The target is a macro domain-containing protein from Thomasclavelia spiroformis.

Target sequence: MGFKIINGDITEIESDAIVNAANSYLRQGGGVCGAIFNKAGAKELQNECDQKGYCKPGEAIITKGYNLKAKYIIHAVGSDLS

Starting nanobody (VHH), numbered sequentially along the chain: QVQLQESGGGLVQAGGSLRLSCAASGRTVSELFMGWYRQAPGKERELVATINTRGRTYYADSVRGRFTIARDNAKNTVYLQMNSLNPEDTAVYYCNAASFDGPDFEDREYWGQGTQVTVSS

Structure prediction before any mutation:
């Protein structure tokens, strides 16, 4: 079992999961977060994120990938992203 | 512009209860991510509880089962009911509001001035 490092658009990667640099409130942001939400389907993804509620810094939650090629999204909240 | 005013803090004996209030102006609390944080002397500010725009609540492990966050849209106020208080709950409690509905999903946060809660043994 291993992992791969690839150069490419994260929203187009075929994988079991991709990682989103999330905020604690699990809201659509700008940049890579915004691109992930837009490609996945922002309304549907935001609805699942709102049902999760909150994710404190240093933790992560998982959602469906929706329209992404990846099956799941790992929403990871960094402690230094405030 | 959102302004937040906390009230309800004070001195209480261990095992007692207090209810904090956070009155908001400028925006309705149902449109905001509302929360309570606390800071004890010499410690970092820590999350206590949040309620999102859909009403989903979250609690820090240290207060789960003892504290309840609630929203009253008619009064534009968020409450923190604190039961079974112990001396480790002594801190300044801050109301927080966040929104993400600005241009380009710009986040904004607002803080109250804080209210002191002191739990004596």
């Amino acid at each position: 079992m291993g992992f791969k490092i690839i150069n490419g658009d994260i929203t187009e990667i075929e994988s079991d999961a991709i990682v989103n640099a999330a905020n604690s409130y699990l809201r659509q942001g700008g940049g890579v977060c915004g691109a992930i939400f837009n490609k996945a389907g922002a309304k549907e993804l935001q609805n699942e994120c709102d049902q999760k509620g909150y994710c404190k810094p240093g933790e992560a939650i998982i959602t469906k990938g929706y329209n992404l090629k990846a099956k799941y999204i790992i929403h990871a909240v960094g402690s230094d992203l405030s | 512009q959102v302004q937040l005013q906390e009230s309800g803090g004070g001195l209480v004996q261990a095992g007692g209860s207090l209810r904090l209030s956070c009155a908001a102006s400028g925006r309705t609390v149902s449109e905001l991510f509302m929360g309570w944080y606390r800071q004890a002397p010499g410690k970092e500010r820590e999350l206590v509880a949040t309620i999102n725009t859909r009403g989903r609540t979250y609690y820090a492990d240290s207060v789960r089962g003892r504290f309840t966050i609630a929203r009253d849209n008619a009064k534009n106020t968020v409450y923190l009911q604190m039961n079974s208080l112990n001396p480790e709950d002594t801190a300044v409690y801050y109301c927080n509001a966040a929104s993400f509905d600005g241009p380009d999903f710009e986040d904004r946060e607002y803080w109250g001035q804080g209210t002191q809660v002191t739990v004596s043994s």

Nothing here was tested in an assay, and all structures and effects on binding are a model's predictions.

## Trial 1: Y58L

Y58L, in the binder's CDR2, shifts predicted binding downward. The original tyrosine packs against target Y54, but with leucine the model finds no reliable binding arrangement, so the new contacts cannot be read. A flat aromatic ring may suit the target tyrosine better than a smaller, branched side chain. The starting design remains the current lead.

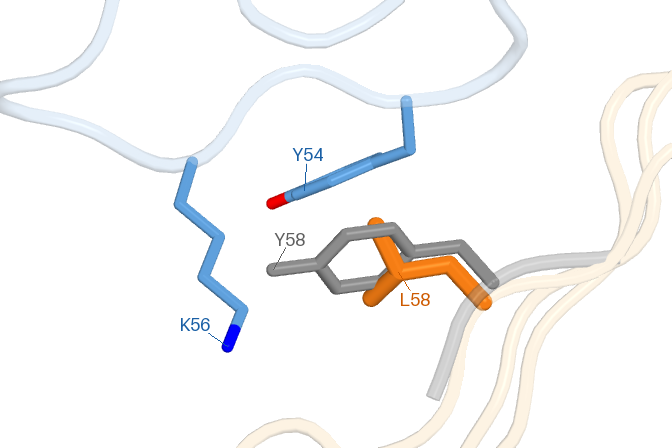
Y58L beside target Y54 and K56, with the old side chain in gray, the new one in orange and target residues in blue. Here and below, any dashes link polar atoms that lie close in one sampled model; the text counts only contacts that most of the models share.

## Trial 2: A98V

A98V, in CDR3, is expected to improve binding. Both alanine and valine lie against target Y25, and valine's additional methyl groups plausibly fill the space beside the ring more completely. Nearby, binder F33 trades target R27 for Y54, binder N96 loses its hydrogen bond to target Y25, and binder F100 loses contact with target N23. The design comes out ahead despite these losses and becomes the current lead.

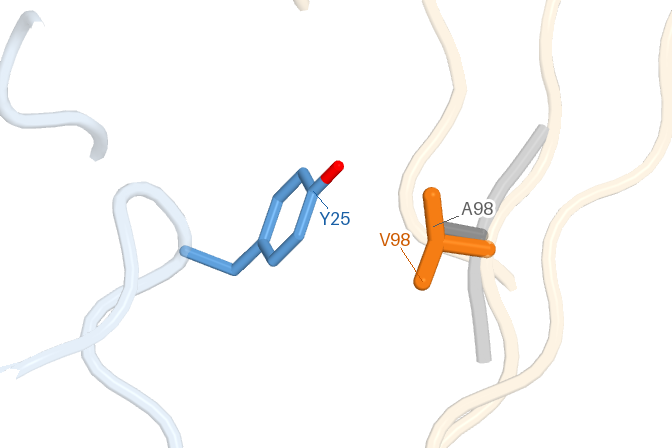
A98V shown with target Y25.

## Trial 3: R54H

For R54H, in CDR2, predicted binding to the target is lower. The arginine hydrogen-bonds to target N47 and both rests against and forms a salt bridge with target D50. The shorter, mostly neutral histidine stays against D50 and hydrogen-bonds to it, but gives up the salt bridge and the link to N47.

Elsewhere, binder F100 regains target N23, while binder Y58 leaves target K56 and binder E109 loses its hydrogen bond to target Y25. The cost may therefore be spread across the interface. The edit is dropped.

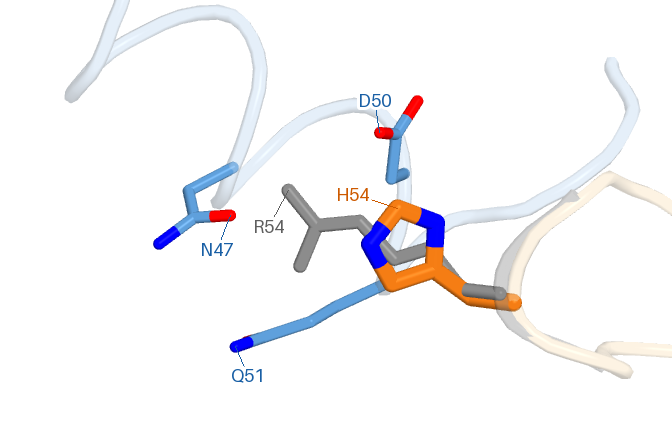
R54H shown with target N47, D50 and Q51.

## Trial 4: F100L

The predicted effect of F100L, in CDR3, is a decline in binding. Leucine touches target Y25 and R27 just as phenylalanine does, so the contact partners do not explain the result. One possibility is that a broad aromatic face fits against a tyrosine ring and an arginine better than an aliphatic group can. The current lead keeps F100.

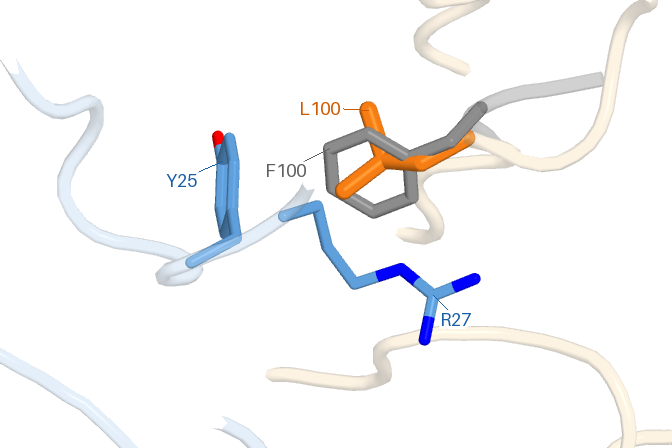
F100L shown with target Y25 and R27.

## Trial 5: F33W

F33W, in CDR1, is expected to weaken binding substantially. Tryptophan retains phenylalanine's contacts with target Y25 and Y54 and also reaches G53. However, binder T50 comes away from target Y54, and binder E109 loses its hydrogen bond to target Y25. The larger ring system probably crowds the space between the target tyrosines and disturbs its neighbors. It is not carried forward.

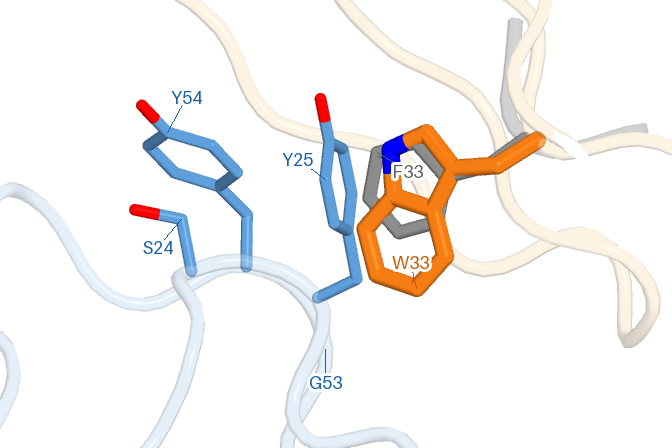
F33W shown with target S24, Y25, G53 and Y54.

## Trial 6: R54N, Y58A, V98R and D104S

With R54N and Y58A in CDR2 and V98R and D104S in CDR3, modelled binding is lower. Binder N54 only grazes target D50, without arginine's salt bridge or its hydrogen bond to target N47. Binder A58 scarcely reaches target Y54 and loses K56. Binder R98 still lies against target Y25, and position 104 remains at the fringe of target G29 and G30.

Among unedited binder residues, F33 switches from target Y54 to R27, and T50 gains target Y25. Binder R56 moves its backbone-directed hydrogen bond from target Q51 to D50, while binder N52 loses its own bond to D50. The thinner CDR2 contacts are a plausible cause, but the edits cannot be judged separately. None is kept.

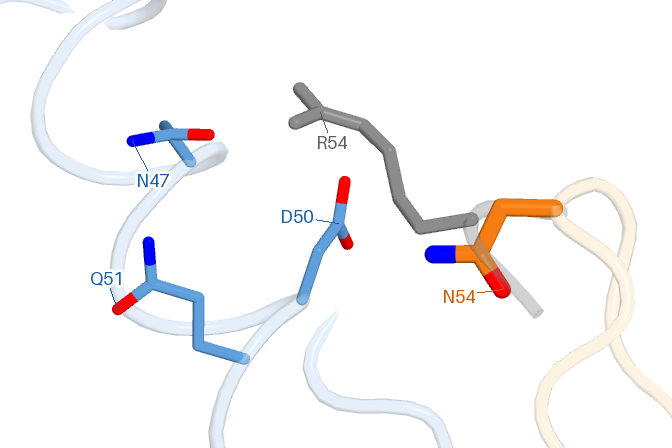
R54N shown with target N47, D50 and Q51.

## Trial 7: R56I

R56I, in CDR2, moves predicted binding upward. Arginine hydrogen-bonds to the backbone of target Q51 and sits against G53. Isoleucine forgoes the hydrogen bond and fits against both residues. Glycine leaves the target's main chain exposed, and a compact nonpolar side chain may cover this patch at less cost than a long, flexible, charged one. R56I joins A98V in the current lead.

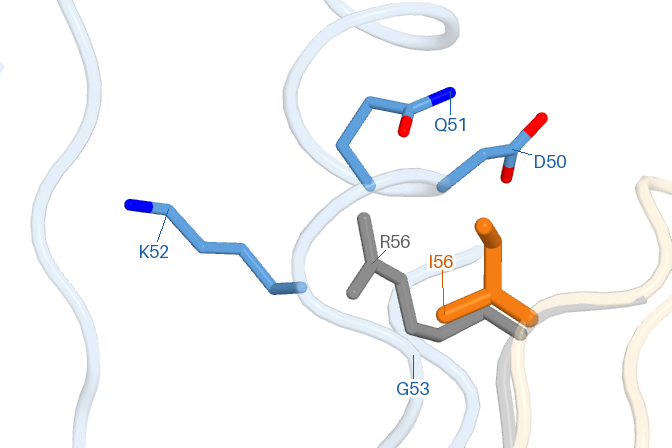
R56I shown with target D50, Q51, K52 and G53.

## Trial 8: T53I

T53I, in CDR2, is expected to leave binding about as it is. Threonine and isoleucine each only brush target R27, so exchanging a hydroxyl for more hydrocarbon probably changes little at the interface. The current lead is unchanged.

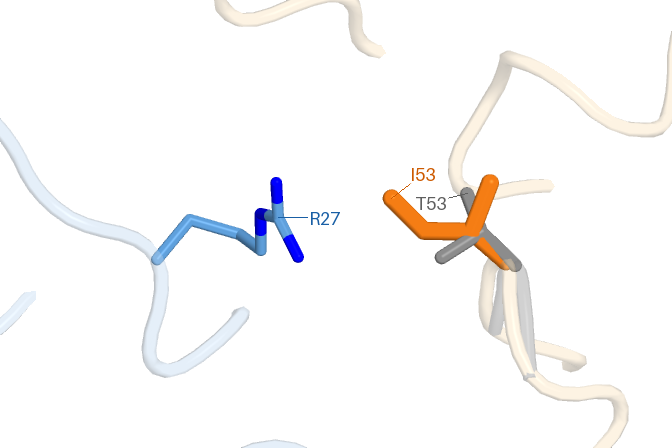
T53I shown with target R27.

## Trial 9: F100E

For F100E, computed binding to the target is lower. Glutamate forms a salt bridge with target R27 but loses the ring's close fit against Y25 and R27. A charge pair must offset the cost of shedding water, and this one apparently does not replace the aromatic surface. As with leucine, the result favors phenylalanine, which stays.

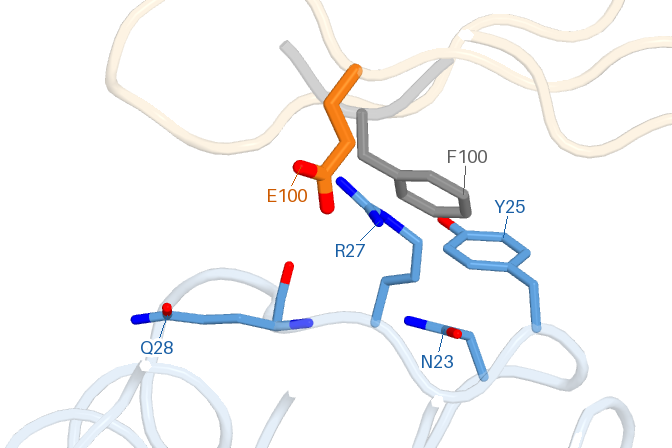
F100E shown with target N23, Y25, R27 and Q28.

## Trial 10: Y58L

Y58L, now made in a design carrying V98 and I56, sends predicted binding sharply downward. The tyrosine lies against target Y54 and K56, whereas leucine reaches only Y54. Together with trial 1, this suggests that the position needs the breadth and reach of a ring. The current lead retains Y58.

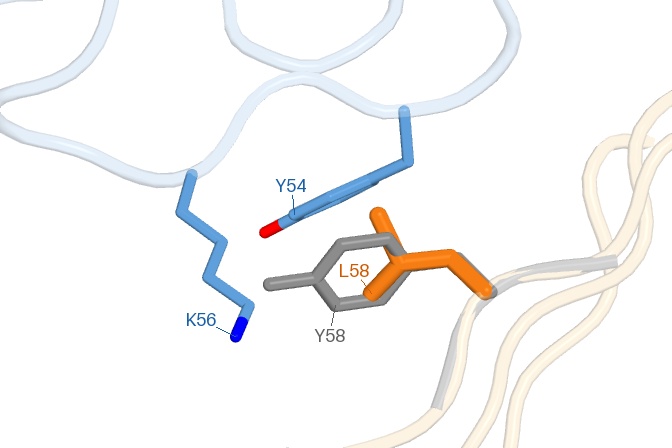
Y58L shown with target Y54 and K56, with the old binder laid onto the new pose.

## Trial 11: F33L, T53I, R54P and E109R

The combination of F33L in CDR1, T53I and R54P in CDR2, and E109R in CDR3 is expected to improve binding. Binder F33 by now contacts only target Y25, and leucine adds R27. Binder I53 stays marginal to target R27. Binder P54 rests against target D50 without the salt bridge or the hydrogen bond to N47. Binder R109 just touches target Y25, where the glutamate no longer has a stable contact.

Leucine may fit more comfortably, and proline may stiffen CDR2, but neither is tested alone. T53I by itself made little difference in trial 8. The result does indicate that the salt bridge to target D50 is dispensable in this setting. All four edits enter the current lead.

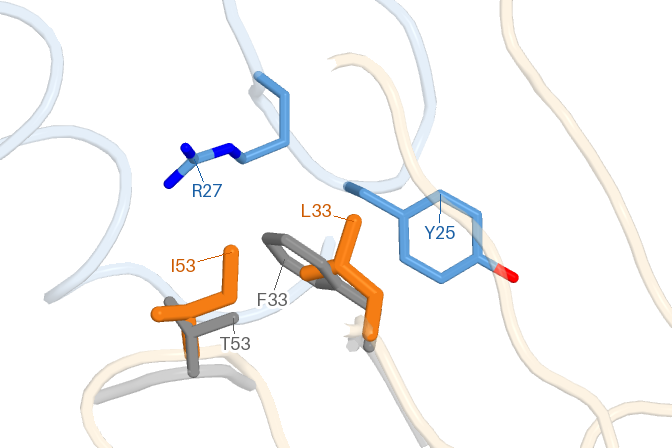
F33L and T53I shown with target Y25 and R27.

## Trial 12: N52H, P54R, F100L and F105T

With N52H and P54R in CDR2 and F100L and F105T in CDR3, predicted binding is much lower. In the current lead, binder N52 hydrogen-bonds to the backbone of target D50, and binder P54 rests against that residue. Binder F100 covers target N23, Y25 and R27, while binder F105 covers target Q28 and G29.

The variant cannot be placed on the target with confidence, so its contacts are unknown. F100L was unfavorable alone and may contribute, but the loss cannot be assigned to one edit. The set is discarded.

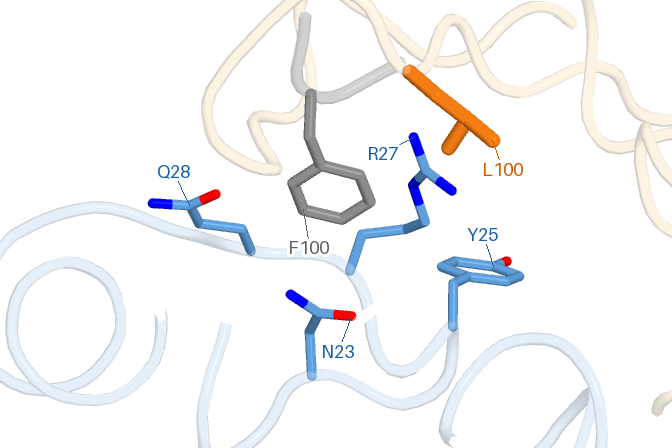
F100L shown with target N23, Y25, R27 and Q28.

## Trial 13: L33N, I56G, V98I and D104E

Together, L33N, I56G, V98I and D104E, spread over all three CDRs, produce a steep fall in predicted binding. Binder N33 keeps target Y25 but loses R27. Binder G56, lacking a side chain, has no lasting contact where isoleucine covered target Q51 and G53. Binder I98 remains against target Y25, and position 104 still only skims target G30. Lost nonpolar surface at binder positions 33 and 56 is a reasonable explanation, though no edit is isolated. None is adopted.

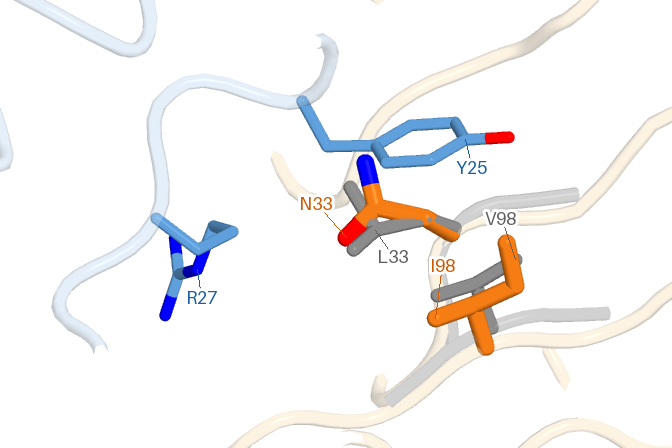
L33N and V98I shown with target Y25 and R27.

## Trial 14: N96S

N96S, at the base of CDR3, is expected to leave binding essentially unchanged. Asparagine makes only glancing contact with target Y25, and the shorter serine makes no consistent contact. Binder R109 gains a hydrogen bond to target Y25 without an evident net benefit. The current lead keeps N96.

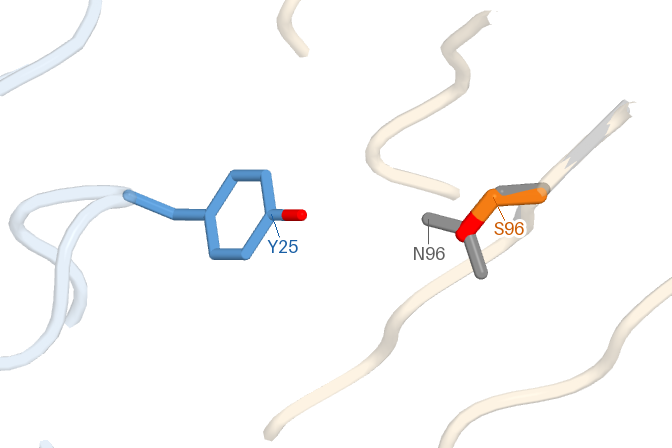
N96S shown with target Y25.

## Trial 15: Y58F

For Y58F, modelled binding to the target is roughly steady. Phenylalanine preserves the contacts with target Y54 and K56. Set beside the leucine results, this implies that the ring matters and the hydroxyl adds little. The current lead keeps the tyrosine.

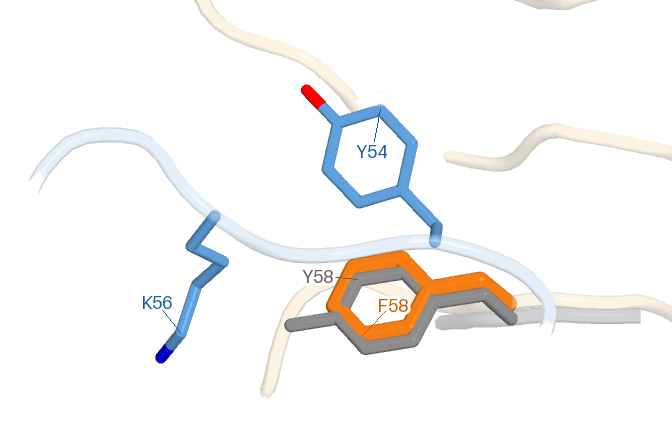
Y58F shown with target Y54 and K56.

## Trial 16: V98F

V98F drives predicted binding strongly downward. Phenylalanine still contacts target Y25, but binder T50 loses target Y54, as it did with F33W. The space beside target Y25 appears to hold more than alanine but less than an aromatic ring, whose bulk may push the surfaces out of register. Valine is retained.

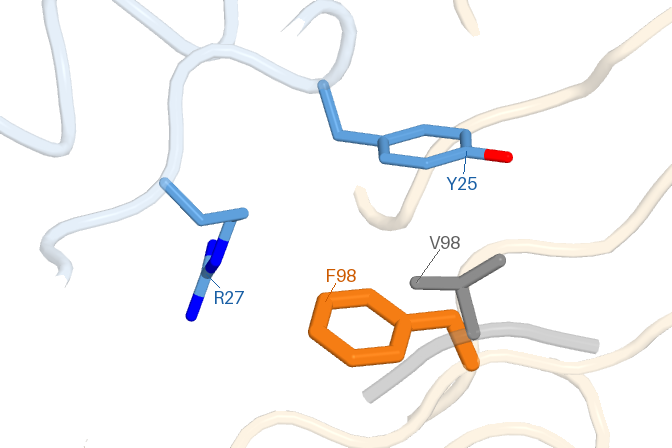
V98F shown with target Y25 and R27.

## Final design

The best design is that of trial 11, which carries F33L, T53I, R54P, R56I, A98V and E109R. It is predicted to bind far better than the starting nanobody, and its interface is modelled with confidence.

Final sequence: QVQLQESGGGLVQAGGSLRLSCAASGRTVSELLMGWYRQAPGKERELVATINIPGITYYADSVRGRFTIARDNAKNTVYLQMNSLNPEDTAVYYCNAVSFDGPDFEDRRYWGQGTQVTVSS

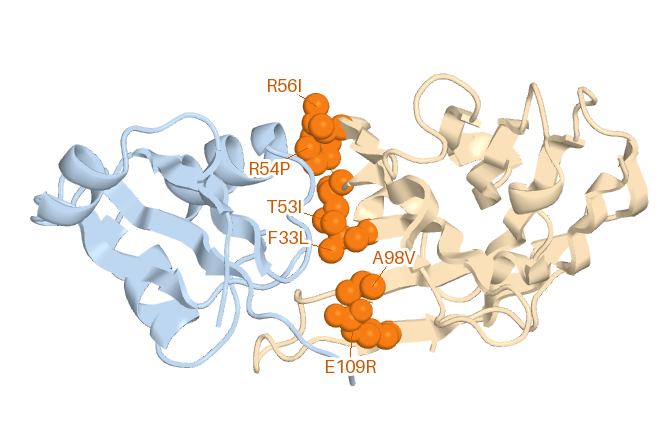
The whole final complex, with the target in pale blue, the binder in pale orange and side chains that differ from the start as orange spheres.

## What the target wants

The predictions favor close, mostly nonpolar packing around target Y25 and Y54. Around Y25 and neighboring R27, they favor valine at binder position 98 and phenylalanine at 100, with leucine at 33 supported only as part of a combination. At target Y54 and K56, they favor tyrosine or phenylalanine at binder position 58. Over target Q51 and G53, isoleucine at binder position 56 is preferred to arginine.

Other contacts are present in both the starting and final designs but are not tested individually. Binder framework Y37 hydrogen-bonds to target Y25, and binder L47 and T50 lie against target Y54. Binder N52 bonds to the backbone of target D50, and binder F105 covers target Q28 and G29. Binder position 54 can do without a charge when proline arrives with its companion edits, although histidine alone is unfavorable. Binder positions 53 and 96 tolerate the substitutions tried.

The predictions argue against oversized side chains, namely tryptophan at binder position 33 and phenylalanine at 98. They also disfavor removing the ring at binder position 58 or 100, even when the replacement at 100 gains a salt bridge.